# Editing a nanobody against an NlpC family hydrolase

The target is a cell wall-associated NlpC family hydrolase from *Glaciimonas*.

Target sequence: MNSHVPPSATGNEIVFYSLGLIDTNYRFGGKNPEAGLDCSGMVSYVFKQAVGLNVNGSAAMIAQQGREVPVSELRPGDLVFFNTMNKPFSHVGIYIGDGRFINAPSTNGKVRIDRLETKYYAQRFESVRRYFD

Starting nanobody, numbered sequentially along the chain: QVQLVESGGGLVQAGGSLRLSCAASGSIYGILQMGWYRQAPGKERELVAAITSGGTITYADSVKGRFTISRDNAKNTVYLQMNSLKPEDTAVYYCNFAVFVELRGRVPLKSYWGKGTPVTVSS

The predicted pose of the binder on its target:
């Protein structure tokens, strides 16, 4: 984004830890990388490890814990939410900049980077939420 | 290049209504969010309303129940219906789009702002 949104040290730490989880196996209900992670479990793990924040629960519950941020103010470390199961806030990822986010999608079984501009994610994109200053 | 053009501002009496429009033109791959901000003299610019590509709508608390955001995706246009206007709503209103543009095989996400349309609500 070319708007007035400066980078955050906290956000950078979140991004750094999330990149270390690429190729971790997906597991429904998974909360740690050795056993596998689901979308919300990955977020909870990263926030605890990177910045000591407890951001827990389903994707929908995590959404309620953060403040809503317009896309024009989006910055690395923010969470991006999607309706992937015909249910609001059913999927979550960590924004890492340049239209990219890291997530634990069930279909491929591993933590990976996906892009917001794809038809699949753009059509399902719901909200940005922020959990740090 | 993307250009945003606002219309619909003006002078209105308290209790009245206005409808703002903002149309985007140019090389747009996709639109992730359309929204409205406002800035009153001596105040910071604040979000008024936004709508995402997935249809999620956000309103500032001060306008909930009085303002309605809507869109026409075929025309790349966002609207703001402002009812029950108060003098406190006096501001310059800016539309803002977060869009994907195609640039040399890449599709960066960029933010664009309109020039602003003044709204004055007299008591």

All structures and binding effects described here are predictions, and none has been measured.

## Trial 1: G30N

G30N, in the binder's CDR1, is predicted to improve binding. Glycine has no stable contact, whereas asparagine hydrogen-bonds to the backbone of target E117. Binder L32 also gains contact with target A122, while binder Y37 loses its hydrogen bond to target S72. The amide's ability to pair with the target's main chain probably explains the gain, and G30N enters the working design.

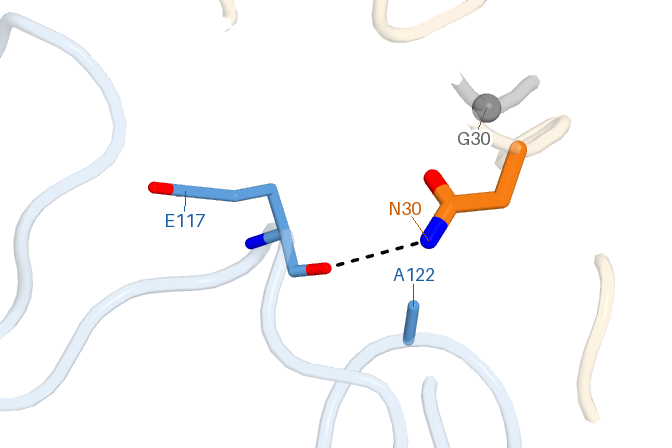
G30N beside target E117 and A122, with the old residue in gray, the new side chain in orange and target residues in blue. The close-ups each come from a single predicted structure, whose polar contacts are dashed; some don't hold up in repeat predictions, and the text doesn't count them.

## Trial 2: T56D

The CDR2 edit T56D is predicted to be neutral. Aspartate still rests against target E126, but loses threonine's hydrogen bond to that residue's backbone and brings negative charge near target E68. A new salt bridge between binder R106 and target D98 may offset these costs. The working design keeps T56.

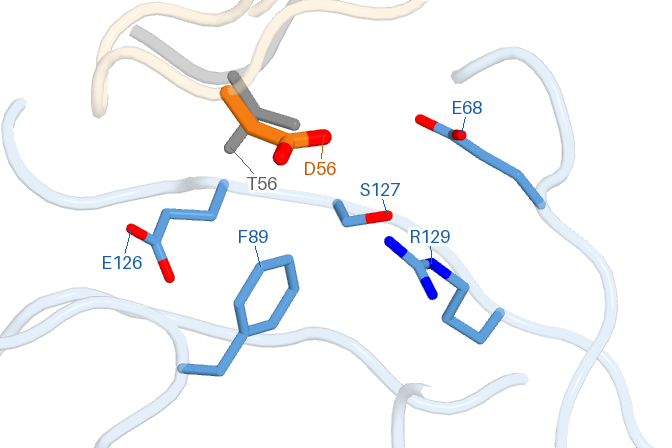
T56D with target E68, F89, E126 and R129.

## Trial 3: S53G and T56R

With S53G and T56R together in CDR2, the modelled interaction gets stronger. Arginine preserves threonine's contacts with target E126, reaches target F89 and forms a salt bridge with target E68, although it also approaches the positive target R129. Glycine gives up serine's hydrogen bond to the backbone of target A122, while neighbouring binder G54 gains a main-chain bond to target Q123. Binder Q33 and T52 lose hydrogen bonds to the target backbone.

Charge pairing and a more adaptable loop could both contribute, and the trial cannot separate them. Both edits are carried forward.

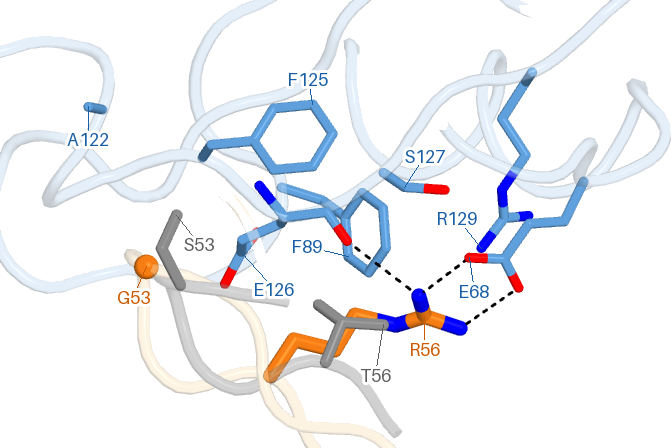
S53G and T56R with target E68, F89, A122, E126 and R129.

## Trial 4: G54L and S111E

Combining G54L in CDR2 with S111E in CDR3 makes the nanobody far less likely to bind, by the model. In the working design, the backbone of G54 hydrogen-bonds to those of target Q123 and F125, and binder S111 touches target M1. The variant cannot be placed reliably on the target. Leucine may obstruct the close backbone pairing, but its effect is not isolated. Neither edit is kept.

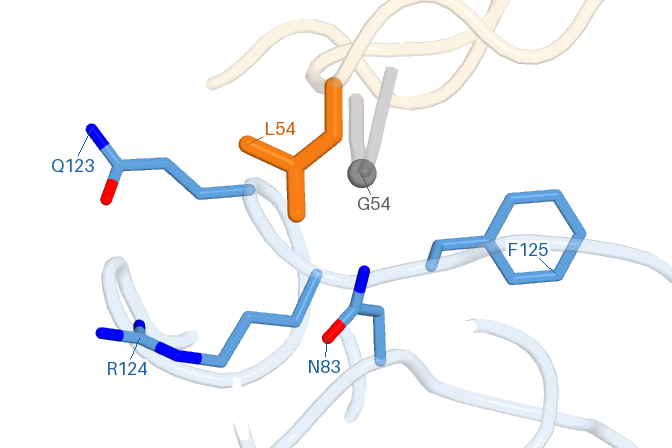
G54L with target N83, Q123, R124 and F125.

## Trial 5: N30F, L109S and S111G

N30F in CDR1, together with L109S and S111G in CDR3, is predicted to impair binding severely. The edits remove the amide that bonds to target E117, a leucine that grazes target V71 and a serine that meets target M1. No dependable binding geometry emerges, so the responsible change is uncertain. The working design stands.

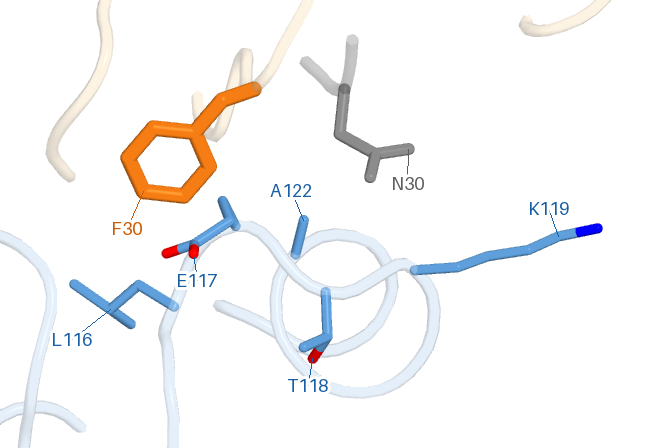
N30F, with the variant laid onto the earlier design's pose, near target E117, K119 and A122.

## Trial 6: G54W

With G54W alone, the modelled interface deteriorates sharply. Tryptophan lies against target Q123 and R124, but glycine's backbone bonds to target Q123 and F125 disappear, as does the bond from binder T52 to target F125. New packing elsewhere does not compensate. Glycine, which lacks a side chain, probably permits an approach or a loop conformation that tryptophan cannot match. G54 stays.

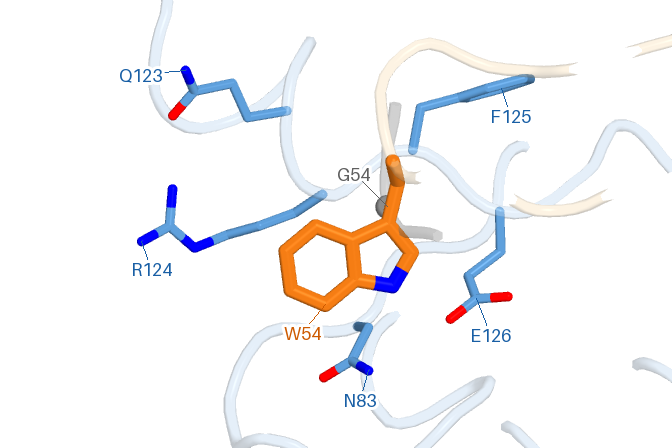
G54W with target Q123, R124 and F125.

## Trial 7: R106K

R106K in CDR3 leaves the modelled interaction essentially unchanged. Neither side chain makes a lasting contact with the target and both are positive, so there is apparently little to gain or lose. The edit is not adopted.

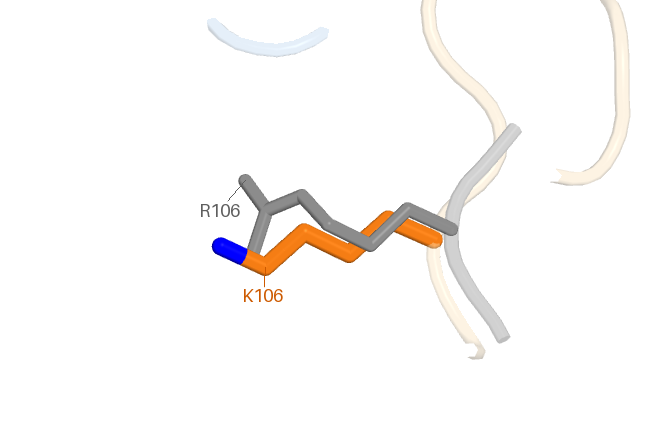
R106K, with no target residue close enough to be drawn.

## Trial 8: V107K

The CDR3 edit V107K is predicted to be neutral. Lysine lies against target E117 as valine does, and no salt bridge appears despite their opposite charges. Proximity alone does not guarantee a useful ion pair. The working design retains V107.

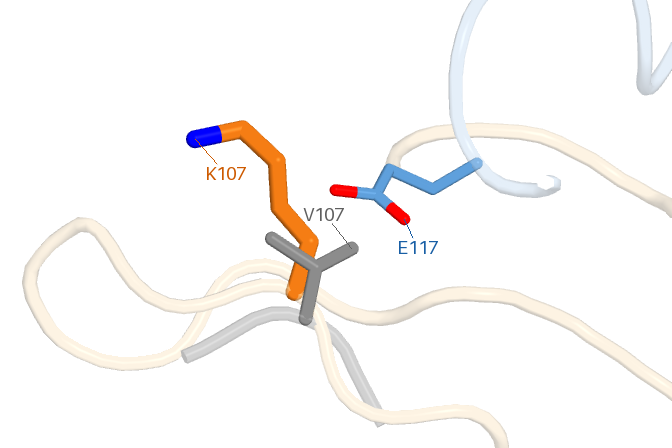
V107K beside target E117.

## Trial 9: Y29F and N30Y

The CDR1 pair Y29F and N30Y is predicted to be strongly deleterious. Phenylalanine maintains position 29's contact with target E117. Tyrosine at 30 spreads across target E117, T118, K119 and A122, but lacks asparagine's hydrogen bond to the target backbone, and binder L32 loses touch with target A122. Broader contact seems a poor substitute for that bond, although Y29F may share responsibility. Both edits are discarded.

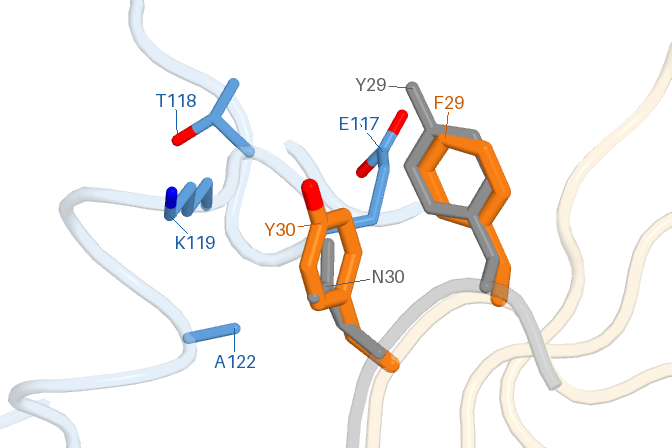
Y29F and N30Y with target E117, T118, K119 and A122.

## Trial 10: Y29S, V107T and S111E

When Y29S in CDR1 accompanies V107T and S111E in CDR3, the modelled interface improves. Serine at 29 relinquishes tyrosine's contact with target E117. Threonine at 107 keeps its own contact with that residue and adds target D98, through both packing and a hydrogen bond from the binder backbone. Position 111 exchanges contact with target M1 for a backbone hydrogen bond to target N2.

Binder F100 also now nestles against target L74, Y95 and G99. A better-seated CDR3 may therefore outweigh the losses, which include the bond from binder R56 to the backbone of target E126. No single edit can be credited, and all three join the working design.

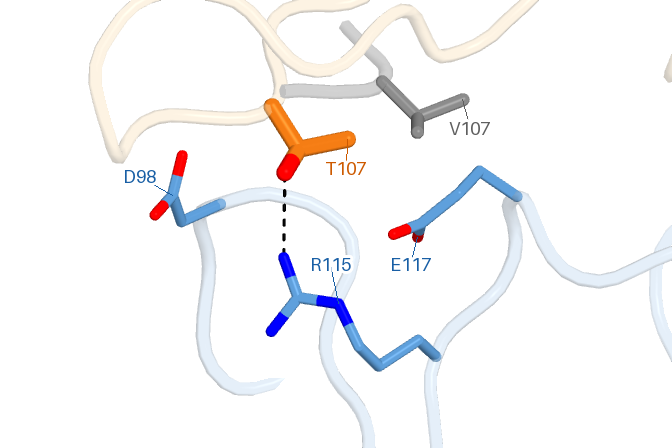
V107T, with the old binder laid onto the new pose, near target D98, R115 and E117.

## Trial 11: G55D

Predicted binding is about the same after G55D in CDR2. Glycine and aspartate alike only brush target F125, suggesting that this position has room for a side chain but little use for this one. The edit is left out.

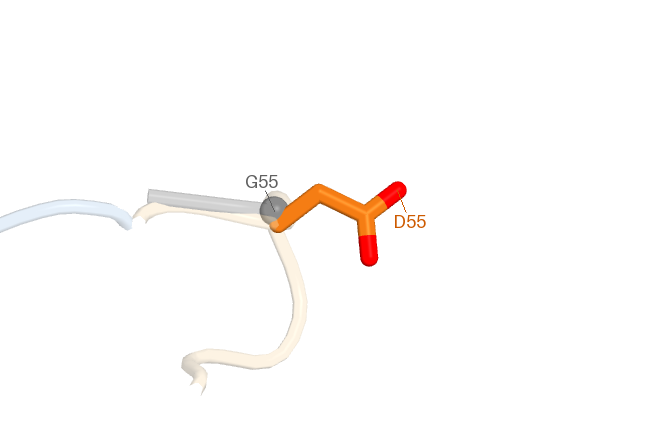
G55D, with no target residue near enough to be drawn.

## Trial 12: N30K and R106K

With N30K and R106K, the modelled interaction gets weaker. Lysine at 30 contacts target E117 and K119 but loses asparagine's bond to the E117 backbone, while binder position 106 remains at the fringe of target D98. Since R106K alone is predicted to be neutral in an earlier working design, N30K is the likelier cause. Neither is retained.

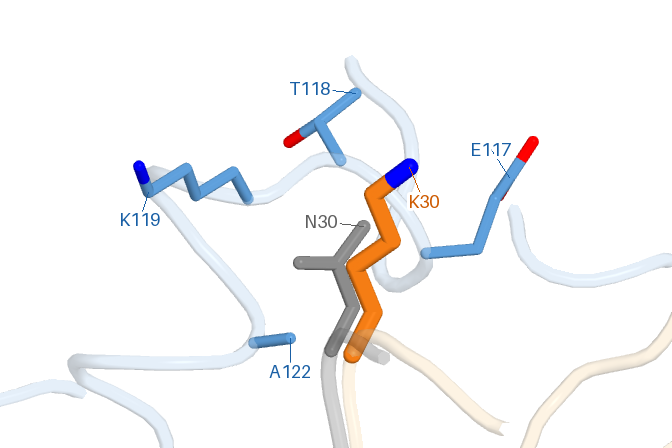
N30K with target E117, T118, K119 and A122.

## Trial 13: L32Y and G53F

L32Y in CDR1 and G53F in CDR2 are together predicted to impair binding greatly. Tyrosine keeps leucine's contacts with target A122 and F125, adds target L116 and Y121, and hydrogen-bonds to the L116 backbone. Phenylalanine leans on target Q123. However, the hydrogen bonds from binder T52 to target F125 and from binder G54 to target Q123 are lost. The added bulk plausibly displaces CDR2, at a cost that new bonds elsewhere cannot repay. Both edits are dropped.

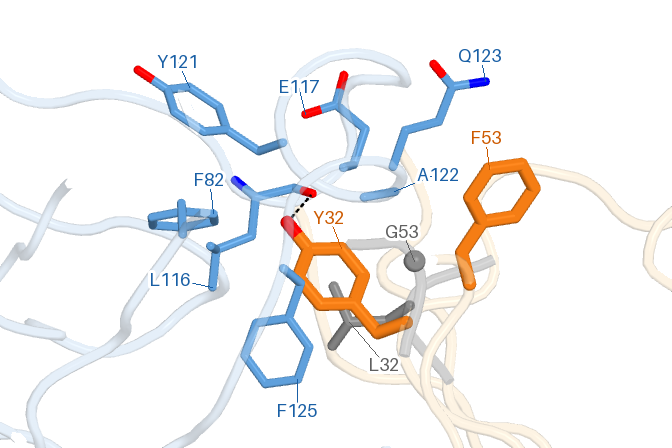
L32Y and G53F with target L116, Y121, A122, Q123 and F125.

## Trial 14: G54R, R56L and F100R

A variant carrying G54R, R56L and F100R is much less likely to bind, by the model. It replaces the glycine that pairs with the target backbone, removes the salt bridge to target E68 and substitutes a charged side chain for the ring beside target L74, Y95 and L116. Any of these could hurt, and without a reliable predicted complex they cannot be distinguished. The working design is unchanged.

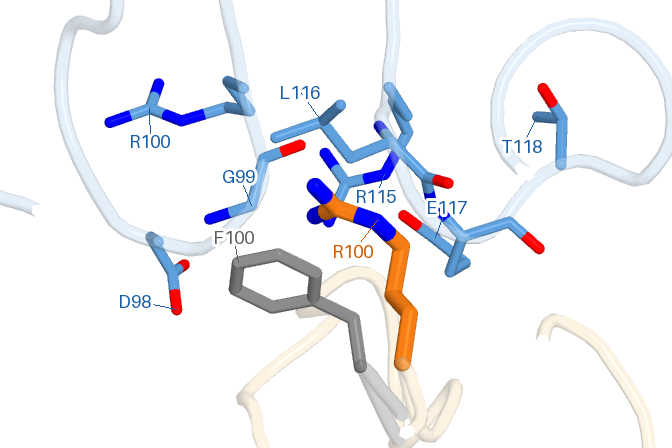
Binder edit F100R, with the variant laid onto the earlier design's pose, near target D98, G99, R115, L116 and E117.

## Trial 15: G54R and R106P

Under G54R and R106P, the modelled interaction becomes far weaker. The nanobody shifts on the target, and position 54 loses its backbone pairing. Arginine instead touches target N83, hydrogen-bonds to target N86 and lies against the similarly charged target R124. Binder P106 gains a backbone hydrogen bond to target Y95, but binder T52 loses its bond to target F125. The resemblance to G54W points to the loss of glycine, though proline may contribute. Neither edit is kept.

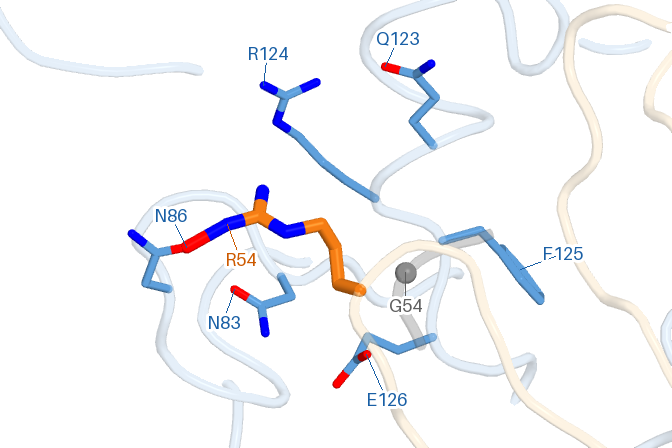
G54R with target N83, N86, Q123, R124 and F125.

## Trial 16: R106Q and E111Q

The CDR3 edits R106Q and E111Q are predicted to be neutral together. Position 106 still only skims target D98. Glutamine at 111 loses the backbone bond to target N2 and lightly touches target M1, S3 and S72. That bond and this pair of charges appear dispensable, but the working design stays as it is.

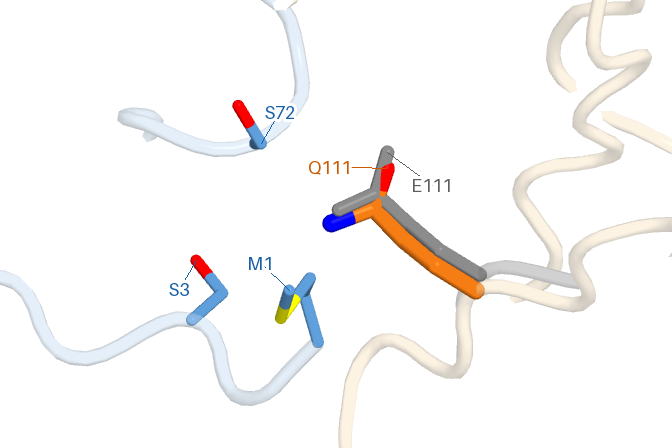
E111Q with target M1, S3 and S72.

## Trial 17: G55A and R56H

With G55A and R56H in CDR2, the modelled interface holds steady. Alanine, like glycine, scarcely meets target F125. Histidine preserves the packing with target F89 and E126, replaces the salt bridge to target E68 with a hydrogen bond, and avoids placing a like charge by target R129. These changes may balance, so a salt bridge seems optional here. The edits are not carried forward.

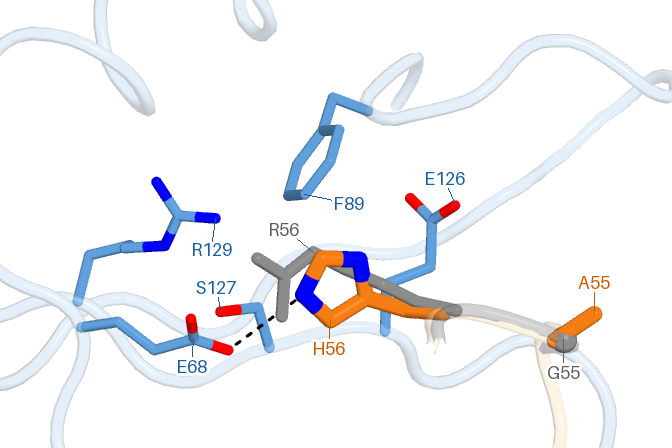
G55A and R56H with target E68, F89, E126 and R129.

## Trial 18: F100V

F100V in CDR3 is predicted to be highly deleterious. Valine retains contact with target L116 and E117 but no longer reaches target L74, Y95 or G99. Both side chains are hydrophobic, so the size and shape of the ring probably matter for covering this patch. F100 remains.

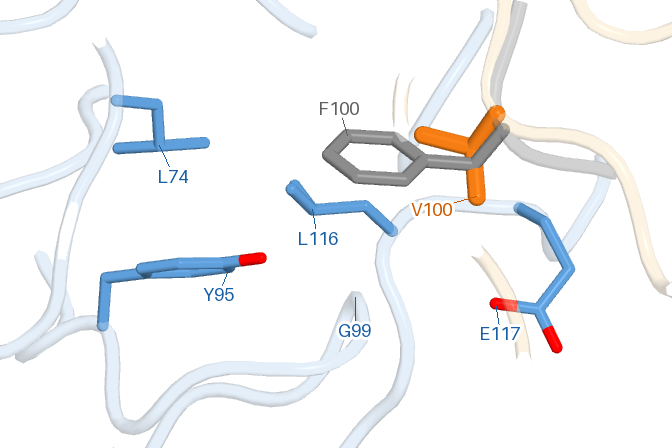
F100V with target L74, Y95, G99, L116 and E117.

## The final design: Y29S, G30N, S53G, T56R, V107T and S111E

The best design overall is the one from trial 10. It is predicted to bind far better than the starting nanobody, and its interface is modelled with confidence.

Final sequence: QVQLVESGGGLVQAGGSLRLSCAASGSISNILQMGWYRQAPGKERELVAAITGGGRITYADSVKGRFTISRDNAKNTVYLQMNSLKPEDTAVYYCNFAVFVELRGRTPLKEYWGKGTPVTVSS

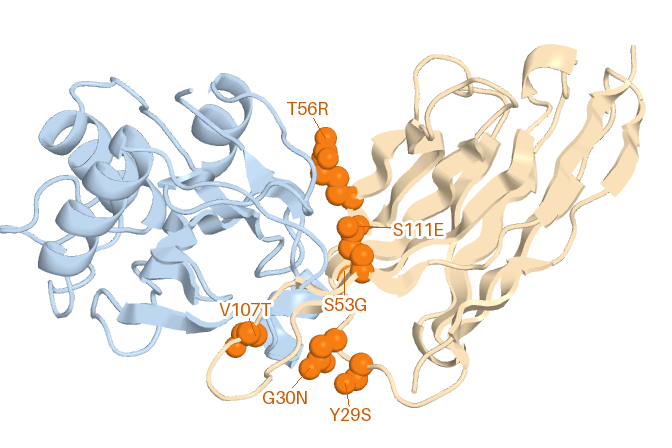
The whole final complex, with the target in pale blue, the binder in pale orange and side chains that differ from the start as orange spheres.

## What this target wants from a binder

The predictions favor hydrogen bonds to the target's backbone. Asparagine at binder position 30 engages target E117, while binder T52 and G54 hold CDR2 against target Q123 and F125. Nearby, binder L32 supplies nonpolar contact with target A122 and F125, and position 53 appears best kept small.

They also favor a large hydrophobic ring at binder position 100, reaching target L74, Y95 and L116. At binder position 56, arginine or histidine can combine packing against target F89 and E126 with a polar link to target E68. Binder T107 adds contact with target D98, though its benefit is seen only alongside other edits. Binder positions 55, 106 and 111 tolerate some variation.

The main changes to avoid are bulky residues at binder position 54, shrinking F100 and, on evidence from combined edits, replacing N30 or enlarging positions 32 and 53 together. In these models, extra contact from larger side chains does not make up for disrupting the hydrogen bonds of N30 and G54.